A binder for this site on the retroviral aspartyl protease from Chamaesiphon faces a mixed chemical problem. Tryptophan, tyrosine and phenylalanine rings offer surface for nonpolar packing, but they lie among glutamate, lysine and arginine side chains that need water or a suitable partner. The binder has to cover the rings without stranding the charges. All structures and binding effects described here are computed, and none is measured.

The target sequence is: MFHFKYVDLGAGLPPAPIVMLTVYPPEWERATTGELCYSCTAFLDTGSDCTLLPLEAISVLNLTTFKANAAIVGVGGGQMQGLGCYVDLGIGTRHFAAIRAYACGLENLNGHAIIGRDVLNQCLVEFDGLVGEVRL

The starting design, a 67-residue minibinder, is: MKKGERYLLKIGENSENMGYPSDKLSIGETIIEVLEVKEHSITIKLESGEIVDLPNDEYVYKDMTKL

In silico complex, binder last:
């Protein structure tokens, strides 16, 4: 298993399971986009149904998009509209293929992508608050 | 879905949420032929002869009717 230390958010907030995320074009788009990737930090959030990415990932990776008509509710309880896209994701040593994700501005994400249950349900994830680390 | 099968693909305004590449597929009906099925993608041939890759998931299939 690969591990990440919880990140200190300051302002008296508890440390959070924030990891390094690498975003890739999906398999079927790599012939036109090459081996581009986009790196960001991401909050592991069992309270989110779906994965939310920064809009910058779309432009950096030249992703195909579709309009998202459904309200997306994540950490913080807000609704947002975003552009839908398919991506592959890398977290530690794990690869997640063909994730149907949604992209929005970083200001709406508080500076981090959000990894939802669409990803988290694909593996065993250990949230160990006693030592302040997440393992997957 | 299998290689060689043909489908009627109906794209309505609500289908815009399906990951269809808008520069190759537009609102309306078209006949497609399945050229390849992979774990995460399908490759189809349009009536125009253009070849398009789509995600292999239910959001794509719901607008297709087998011929």
């Amino acid at each position: 298993m690969f591990h990440f230390k919880y990140v200190d958010l300051g302002a008296g907030l508890p440390p959070a399971p924030i990891v390094m995320l690498t975003v890739y074009p999906p398999e079927w788009e790599r012939a036109t986009t090459g081996e581009l990737c986009y790196s960001c930090t991401a909050f592991l959030d069992t309270g989110s149904d779906c994965t939310l990415l920064p809009l910058e990932a779309i432009s950096v990776l030249n992703l195909t998009t579709f309009k998202a008509n459904a309200a997306i509710v994540g950490v913080g309880g807000g609704q947002m509209q975003g552009l839908g896209c398919y991506v592959d994701l890398g977290i530690g040593t794990r690869h997640f293929a063909a994730i149907r994700a949604y992209a929005c501005g970083l200001e709406n994400l508080n500076g981090h992508a959000i990894i939802g249950r669409d990803v988290l349900n694909q593996c065993l994830v250990e949230f160990d608050g006693l030592v302040g680390e997440v393992r997957l | 879905m299998k290689k060689g099968e043909r489908y009627l693909l109906k794209i309505g305004e609500n289908s815009e949420n399906m990951g269809y590449p808008s520069d190759k597929l537009s609102i309306g009906e078209t006949i497609i032929e399945v050229l390849e099925v992979k774990e995460h993608s399908i490759t189809i041939k349009l009536e125009s002869g253009e070849i398009v890759d789509l995600p292999n998931d239910e959001y794509v299939y719901k607008d297709m009717t087998k011929l």

In the starting model, the binder's strand residues S41, D53 and P55 lie against the target's helical W28. Binder P55 also reaches Y86, on a target strand, and binder D57 hydrogen-bonds to that tyrosine. On the flanks, binder H40 rests on the target's A97 and A98, and binder Y59 on its R100. Each step makes substitutions in the running best, which at first is the starting design.

Step 1 makes two loop substitutions in the binder, K38L and H40N. K38 grazes target E27, and H40 covers target A97 and A98. The pair is flagged for a large predicted loss of affinity and is dropped. No reliable bound arrangement emerges. Losing a positive charge near the glutamate could matter, as could losing a ring over the alanines, but the two cannot be separated here.

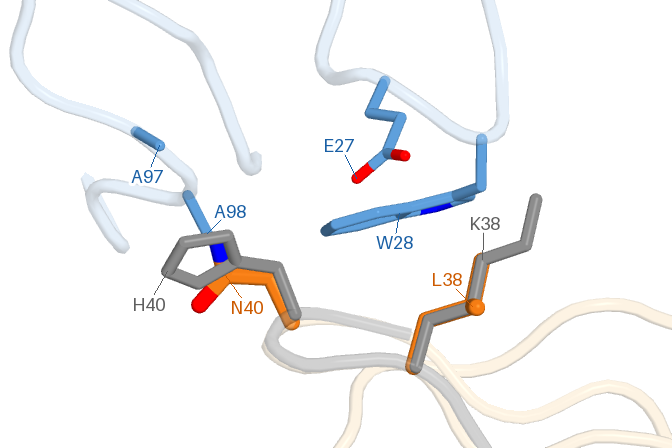
H40N and K38L laid onto the earlier design's pose near target E27, W28, A97 and A98, with old side chains gray, new ones orange and target residues blue. Only one of the repeated predictions is pictured each time, with dashes for its possible hydrogen bonds; the text goes by what most predictions agree on, which may be fewer bonds.

Step 2 combines D53P and P55A on one binder strand, where both old residues touch target W28 and P55 also touches target Y86. With these in place, the binder is predicted to bind about as before, and the running best is unchanged. The new residues meet the same rings, while binder E16 gains a hydrogen bond to target N69 and binder P21 settles against target T64. Compact side chains seem adequate here, at least in this pairing.

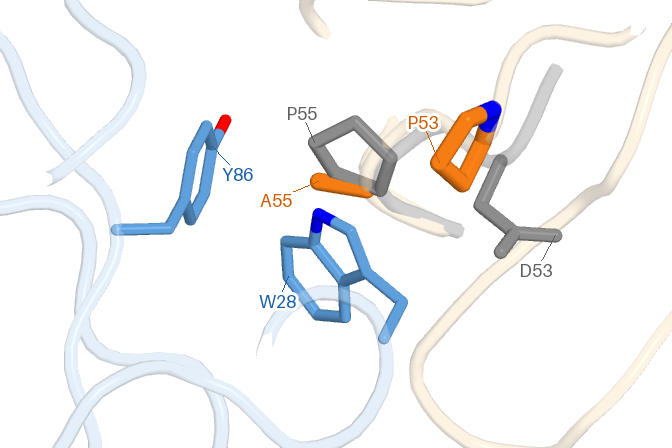
P55A and D53P beside target W28 and Y86.

Step 3 pairs E16R, at a binder loop position with no lasting target contact, with S41D, where the serine lies against target W28. Scored against the running best, the variant's predicted binding is far worse, and it is set aside. The model cannot place it with confidence. An aspartate may be unwelcome beside the tryptophan and the acidic target E27, though the charge reversal at 16 could also be responsible.

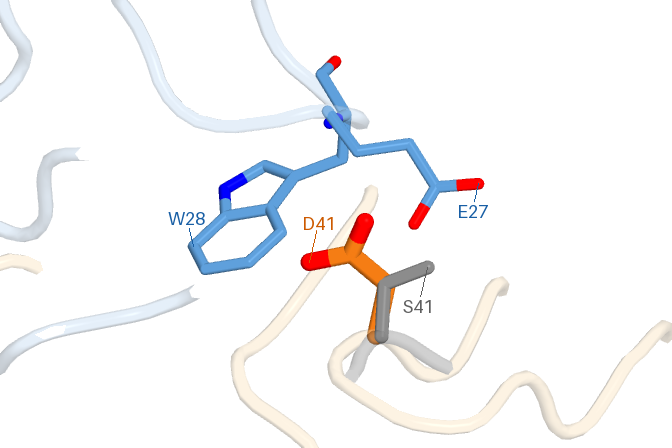
S41D laid onto the earlier design's pose, with target E27 and W28.

Step 4 tries E16N alone, replacing that same loosely engaged glutamate. For this variant the interface is predicted to bind worse, so E16 stays. The asparagine only brushes target N69. The glutamate's charge or reach may be useful even without a steady partner, since the target presents the basic K67 and R100 on this face.

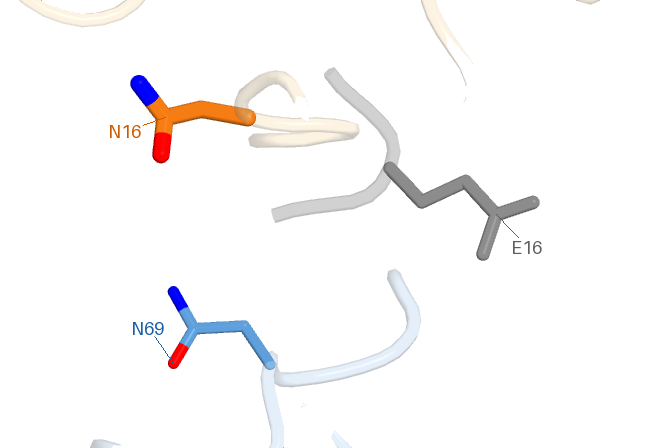
E16N near target N69, with the old binder laid onto the new pose.

Step 5 is D57S, in a binder loop where the aspartate both packs against target Y86 and hydrogen-bonds to it. In this model, the substitution appears to leave the binder far worse at binding, and it is not kept. No dependable pose remains. A carboxylate is a good acceptor for a tyrosine hydroxyl, and the shorter, neutral serine probably cannot stand in for it.

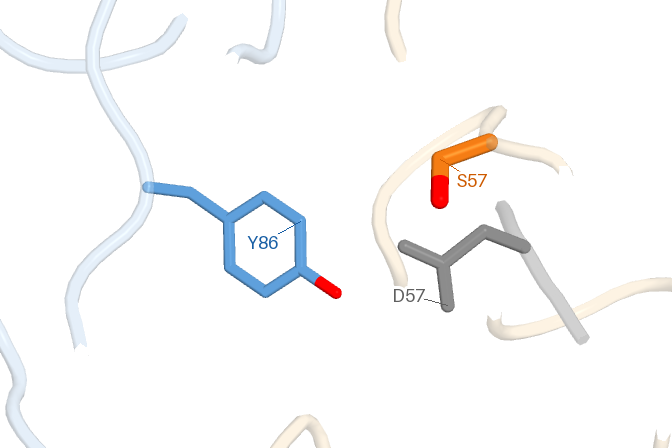
D57S beside target Y86.

Step 6 joins E16I with P55Q. The glutamate has no stable partner, whereas the proline sits against target W28 and Y86. The flag here is for a large predicted drop in affinity, and neither substitution goes forward. The variant has no convincing placement. A long polar glutamine may fit poorly against the rings, but the simultaneous loss of E16 clouds that inference.

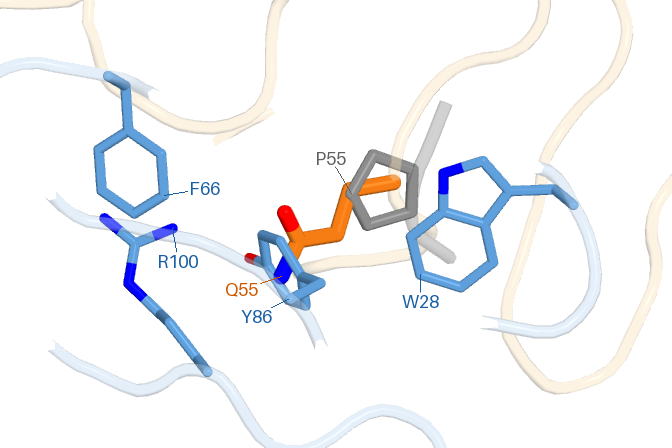
P55Q laid onto the earlier design's pose, with target W28, F66, Y86 and R100.

Step 7 brings K38L together with P55D, altering the lysine that skims target E27 and the proline against the two rings. Once both are made, the binder is expected to hold the target far more loosely, so the running best stands. Its docking becomes uncertain. Burying a carboxylate against aromatic surface is usually costly, although K38L could account for some or all of the loss.

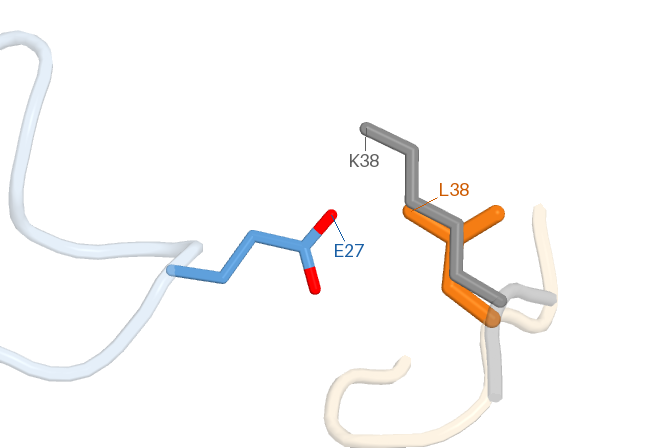
K38L laid onto the earlier design's pose, next to target E27.

Step 8 tests S41Y and P55V, at two binder positions that share target W28, with P55 also on target Y86. Against the running best, computed binding is judged far worse, and the pair is discarded. The model finds no settled complex. Tyrosine is much larger than serine and valine branches close to the backbone, so either might crowd the tryptophan.

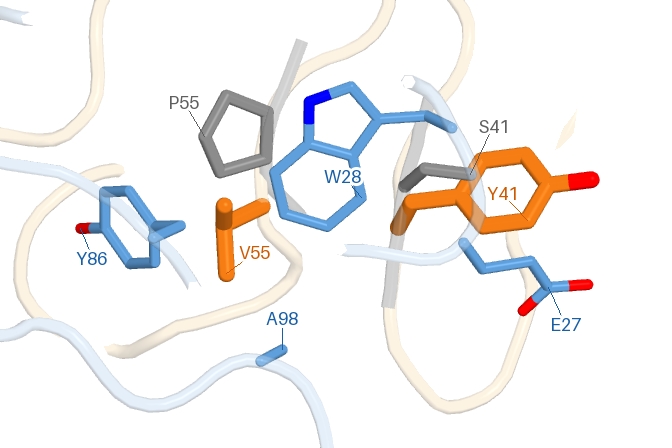
P55V and S41Y among target E27, W28, Y86 and A98.

Step 9 makes M18L and P21L in a binder loop, where M18 lightly touches target F66 and P21 lightly touches target T64. This interface is predicted to bind much the same, and the variant is not adopted. Neither leucine finds a steady contact. The pose shifts, giving binder E16 a hydrogen bond to target N69 and a salt bridge to target R100, and binder Y20 a hydrogen bond to target E29. These new contacts may simply offset what the shift costs.

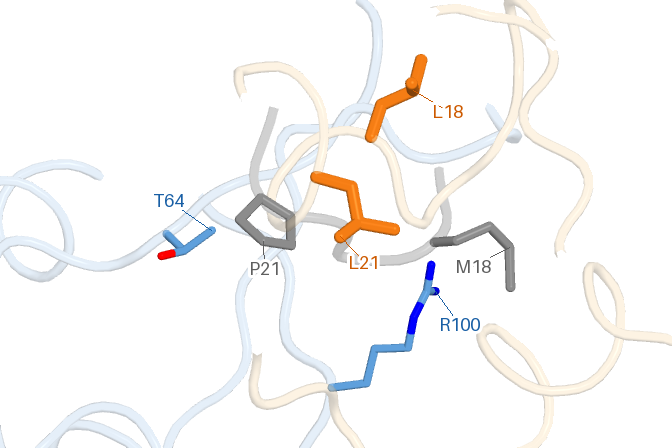
P21L and M18L, with target T64 and R100.

Step 10 is E16Y, at the binder glutamate that still lacks a persistent contact in the running best. The model suggests that it leaves the binder far worse at binding, so E16 is retained. No trustworthy pose is found. Both a small amide and a large ring have now done worse here on their own, which points toward a role for the negative charge.

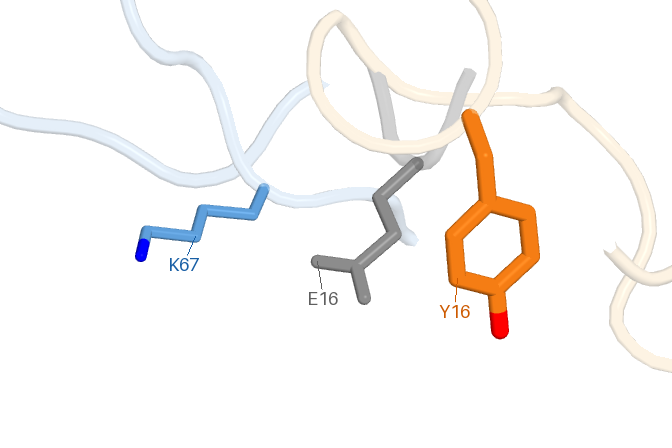
E16Y near target K67.

Step 11 combines S41T and D53S, both at binder strand positions lying on target W28. The pair is flagged for a predicted loss of affinity and is left behind. The bound arrangement is again uncertain. Threonine's extra methyl group might be awkward beside the ring, but this step alone cannot distinguish that from an effect of D53S.

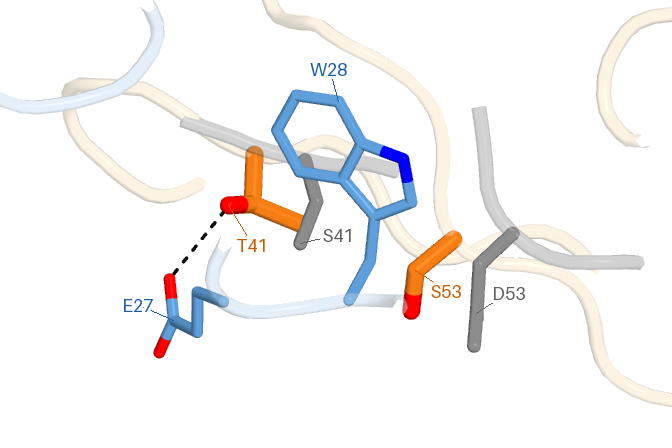
S41T and D53S beside target E27 and W28.

Step 12 pairs D53S with M18A, changing the aspartate on target W28 and the methionine that grazes target F66. With both substitutions, the binder is predicted to bind more tightly, and this variant becomes the running best. S53 and A18 keep the contacts of their predecessors. Binder E16 now packs against target K67, while binder D57 loses its packing on target Y86. Trimming the methionine may let the loop approach, and serine may be easier than aspartate to bury, but neither is isolated. The result also casts more suspicion on S41T in step 11.

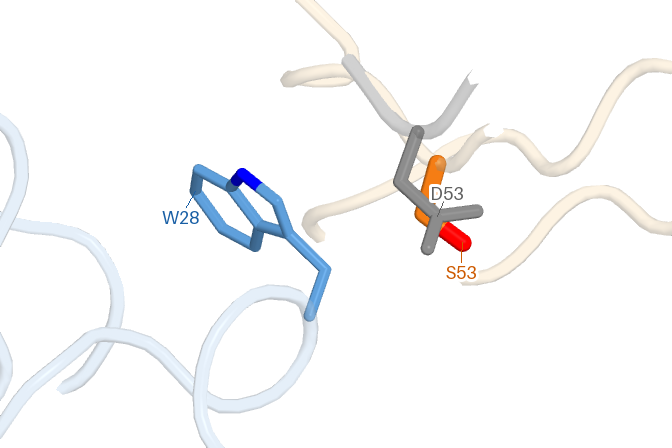
D53S against target W28.

Step 13 makes N14A and G19P in the binder loop. N14 has no regular target contact, and G19 only skims target T64 and F66. Compared with the running best, the variant's computed binding is better, so both substitutions are carried forward. A14 stays clear of the target, but P19 packs against target T64, F66 and Y86, and binder D57 regains its packing on Y86. Proline adds nonpolar surface and restricts a flexible backbone, making it a plausible contributor, though A14 may help indirectly.

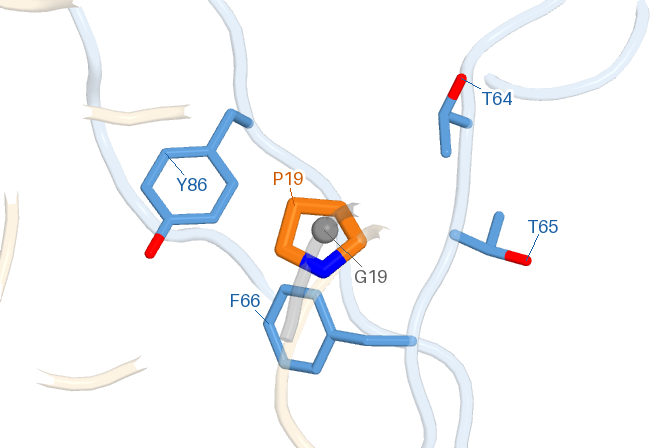
G19P with target T64, T65, F66 and Y86.

Step 14 tries S41Y with P55L. Binder S41 now hydrogen-bonds to target E27 as well as touching W28, and P55 still spans target W28 and Y86. The variant's interface is predicted to bind far worse, and it is passed over. It cannot be docked with any assurance. As in step 8, added bulk around the tryptophan is a likely cause, and the serine's hydrogen bond may be forfeited too.

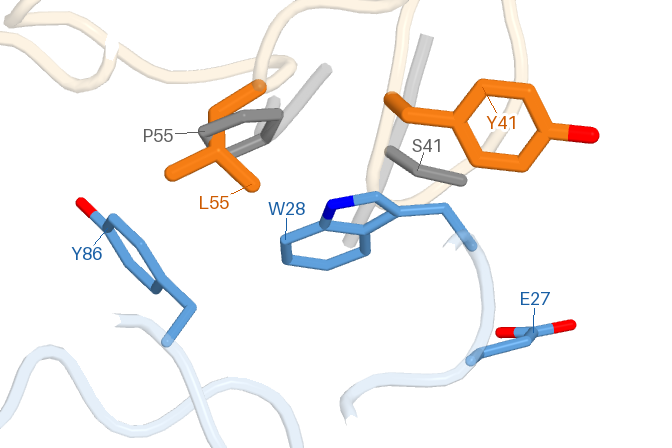
P55L and S41Y around target E27, W28 and Y86.

Step 15 is A18E, where the binder's alanine makes glancing contact with target T65 and F66. In this model, the binder appears far worse at binding, so A18 remains. The glutamate merely brushes target F66 and R100, while binder E16 loses its backbone hydrogen bond, packing and salt bridge with target K67, all present in the running best. The larger, charged side chain probably dislodges the loop.

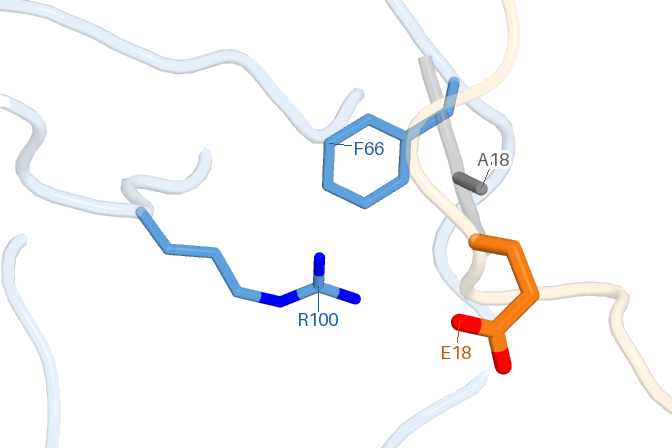
A18E near target F66 and R100.

Step 16 tests A18L at the same alanine beside target T65 and F66. It is flagged for a large predicted loss of affinity and is not taken up. The leucine only grazes F66, and the contacts do not explain so large an effect. Leucine was tolerated alongside P21L in step 9, so any preference for a small residue may depend on the loop as it now sits, with P19.

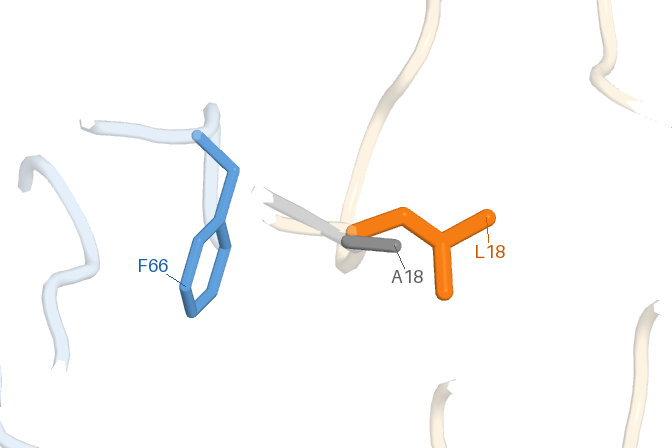
A18L next to target F66.

Step 17 makes L54H, between binder S53 and P55, where the leucine has only marginal contact with target W28. With histidine there, the binder is expected to bind far more loosely, and L54 is kept. No credible pose results. Strand side chains alternate in direction, so L54 may face mainly into the binder and support the strand that meets the tryptophan.

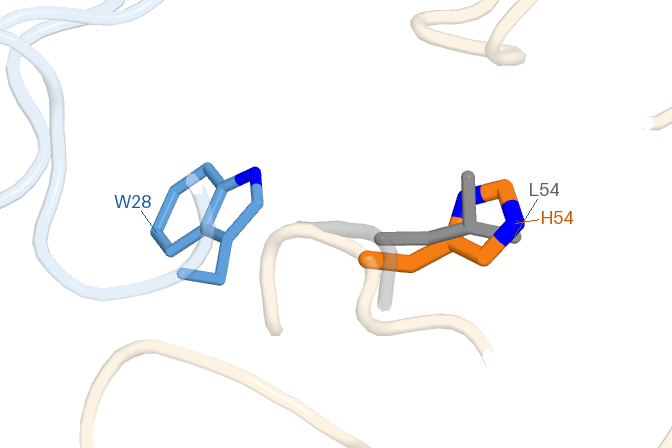
L54H near target W28.

Step 18 tries L54S at that same leucine on the edge of target W28. Its predicted binding is judged far worse than that of the running best, which stays as it is. The serine still brushes W28, but binder E16 loses its packing and salt bridge with target K67, and binder K38 loses the salt bridge it had formed with target E27. Such scattered losses fit the inference that a hydrophobic residue at 54 holds the binding face in shape.

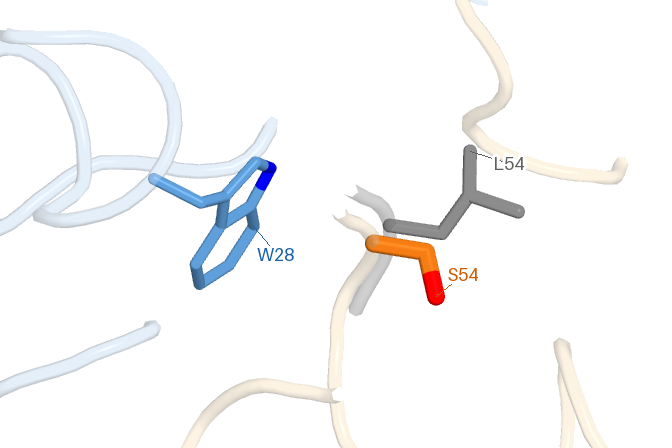
L54S near target W28.

Step 19 is G12T, at a binder loop glycine with no sustained target contact. For this variant the interface is predicted to bind better, and it becomes the running best. The threonine makes no steady contact either, so contacts do not explain the gain. It may limit the flexibility of the loop leading to binder E16 and P19.

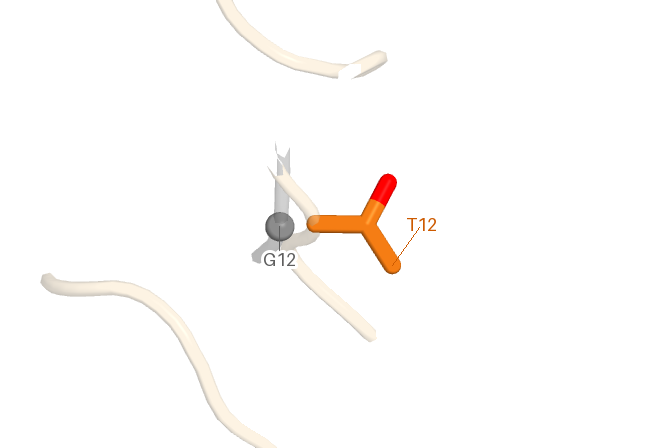
G12T, with no target residue close enough to be drawn.

The best design overall carries G12T, N14A, M18A, G19P and D53S. It is predicted to bind far better than the starting design, with a confidently modelled interface.

Its sequence is: MKKGERYLLKITEASENAPYPSDKLSIGETIIEVLEVKEHSITIKLESGEIVSLPNDEYVYKDMTKL

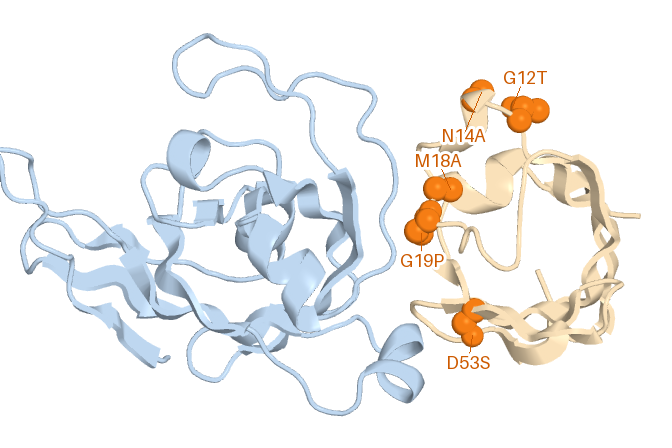
The whole final complex, with the target pale blue, the binder pale orange and the side chains that differ from the start as orange spheres.

The predictions favor compact side chains against this target's aromatic rings. Binder S41, S53 and P55 cover target W28, while P55 and P19 meet target Y86 and P19 also lies on target F66. Binder H40 over target A97 and A98, and binder Y59 against target R100, complete the packing, though neither is tested alone.

Around that center, the predictions favor matched polar partners. Binder D57 hydrogen-bonds to target Y86, and binder E16 engages target K67 through both backbone and charge; single replacements of either are predicted to weaken binding. Binder K38 and S41 pair with target E27, and binder N17 makes a backbone hydrogen bond to target R100. Behind the contacts, the models prefer a hydrophobic leucine at binder position 54, threonine over glycine at 12, and alanine at 18 in the final loop.

They argue against removing the acids at binder positions 16 and 57, putting a polar residue at 54, or enlarging A18. Bulkier or charged residues at 41 and 55 also look best avoided, although that evidence comes entirely from paired substitutions.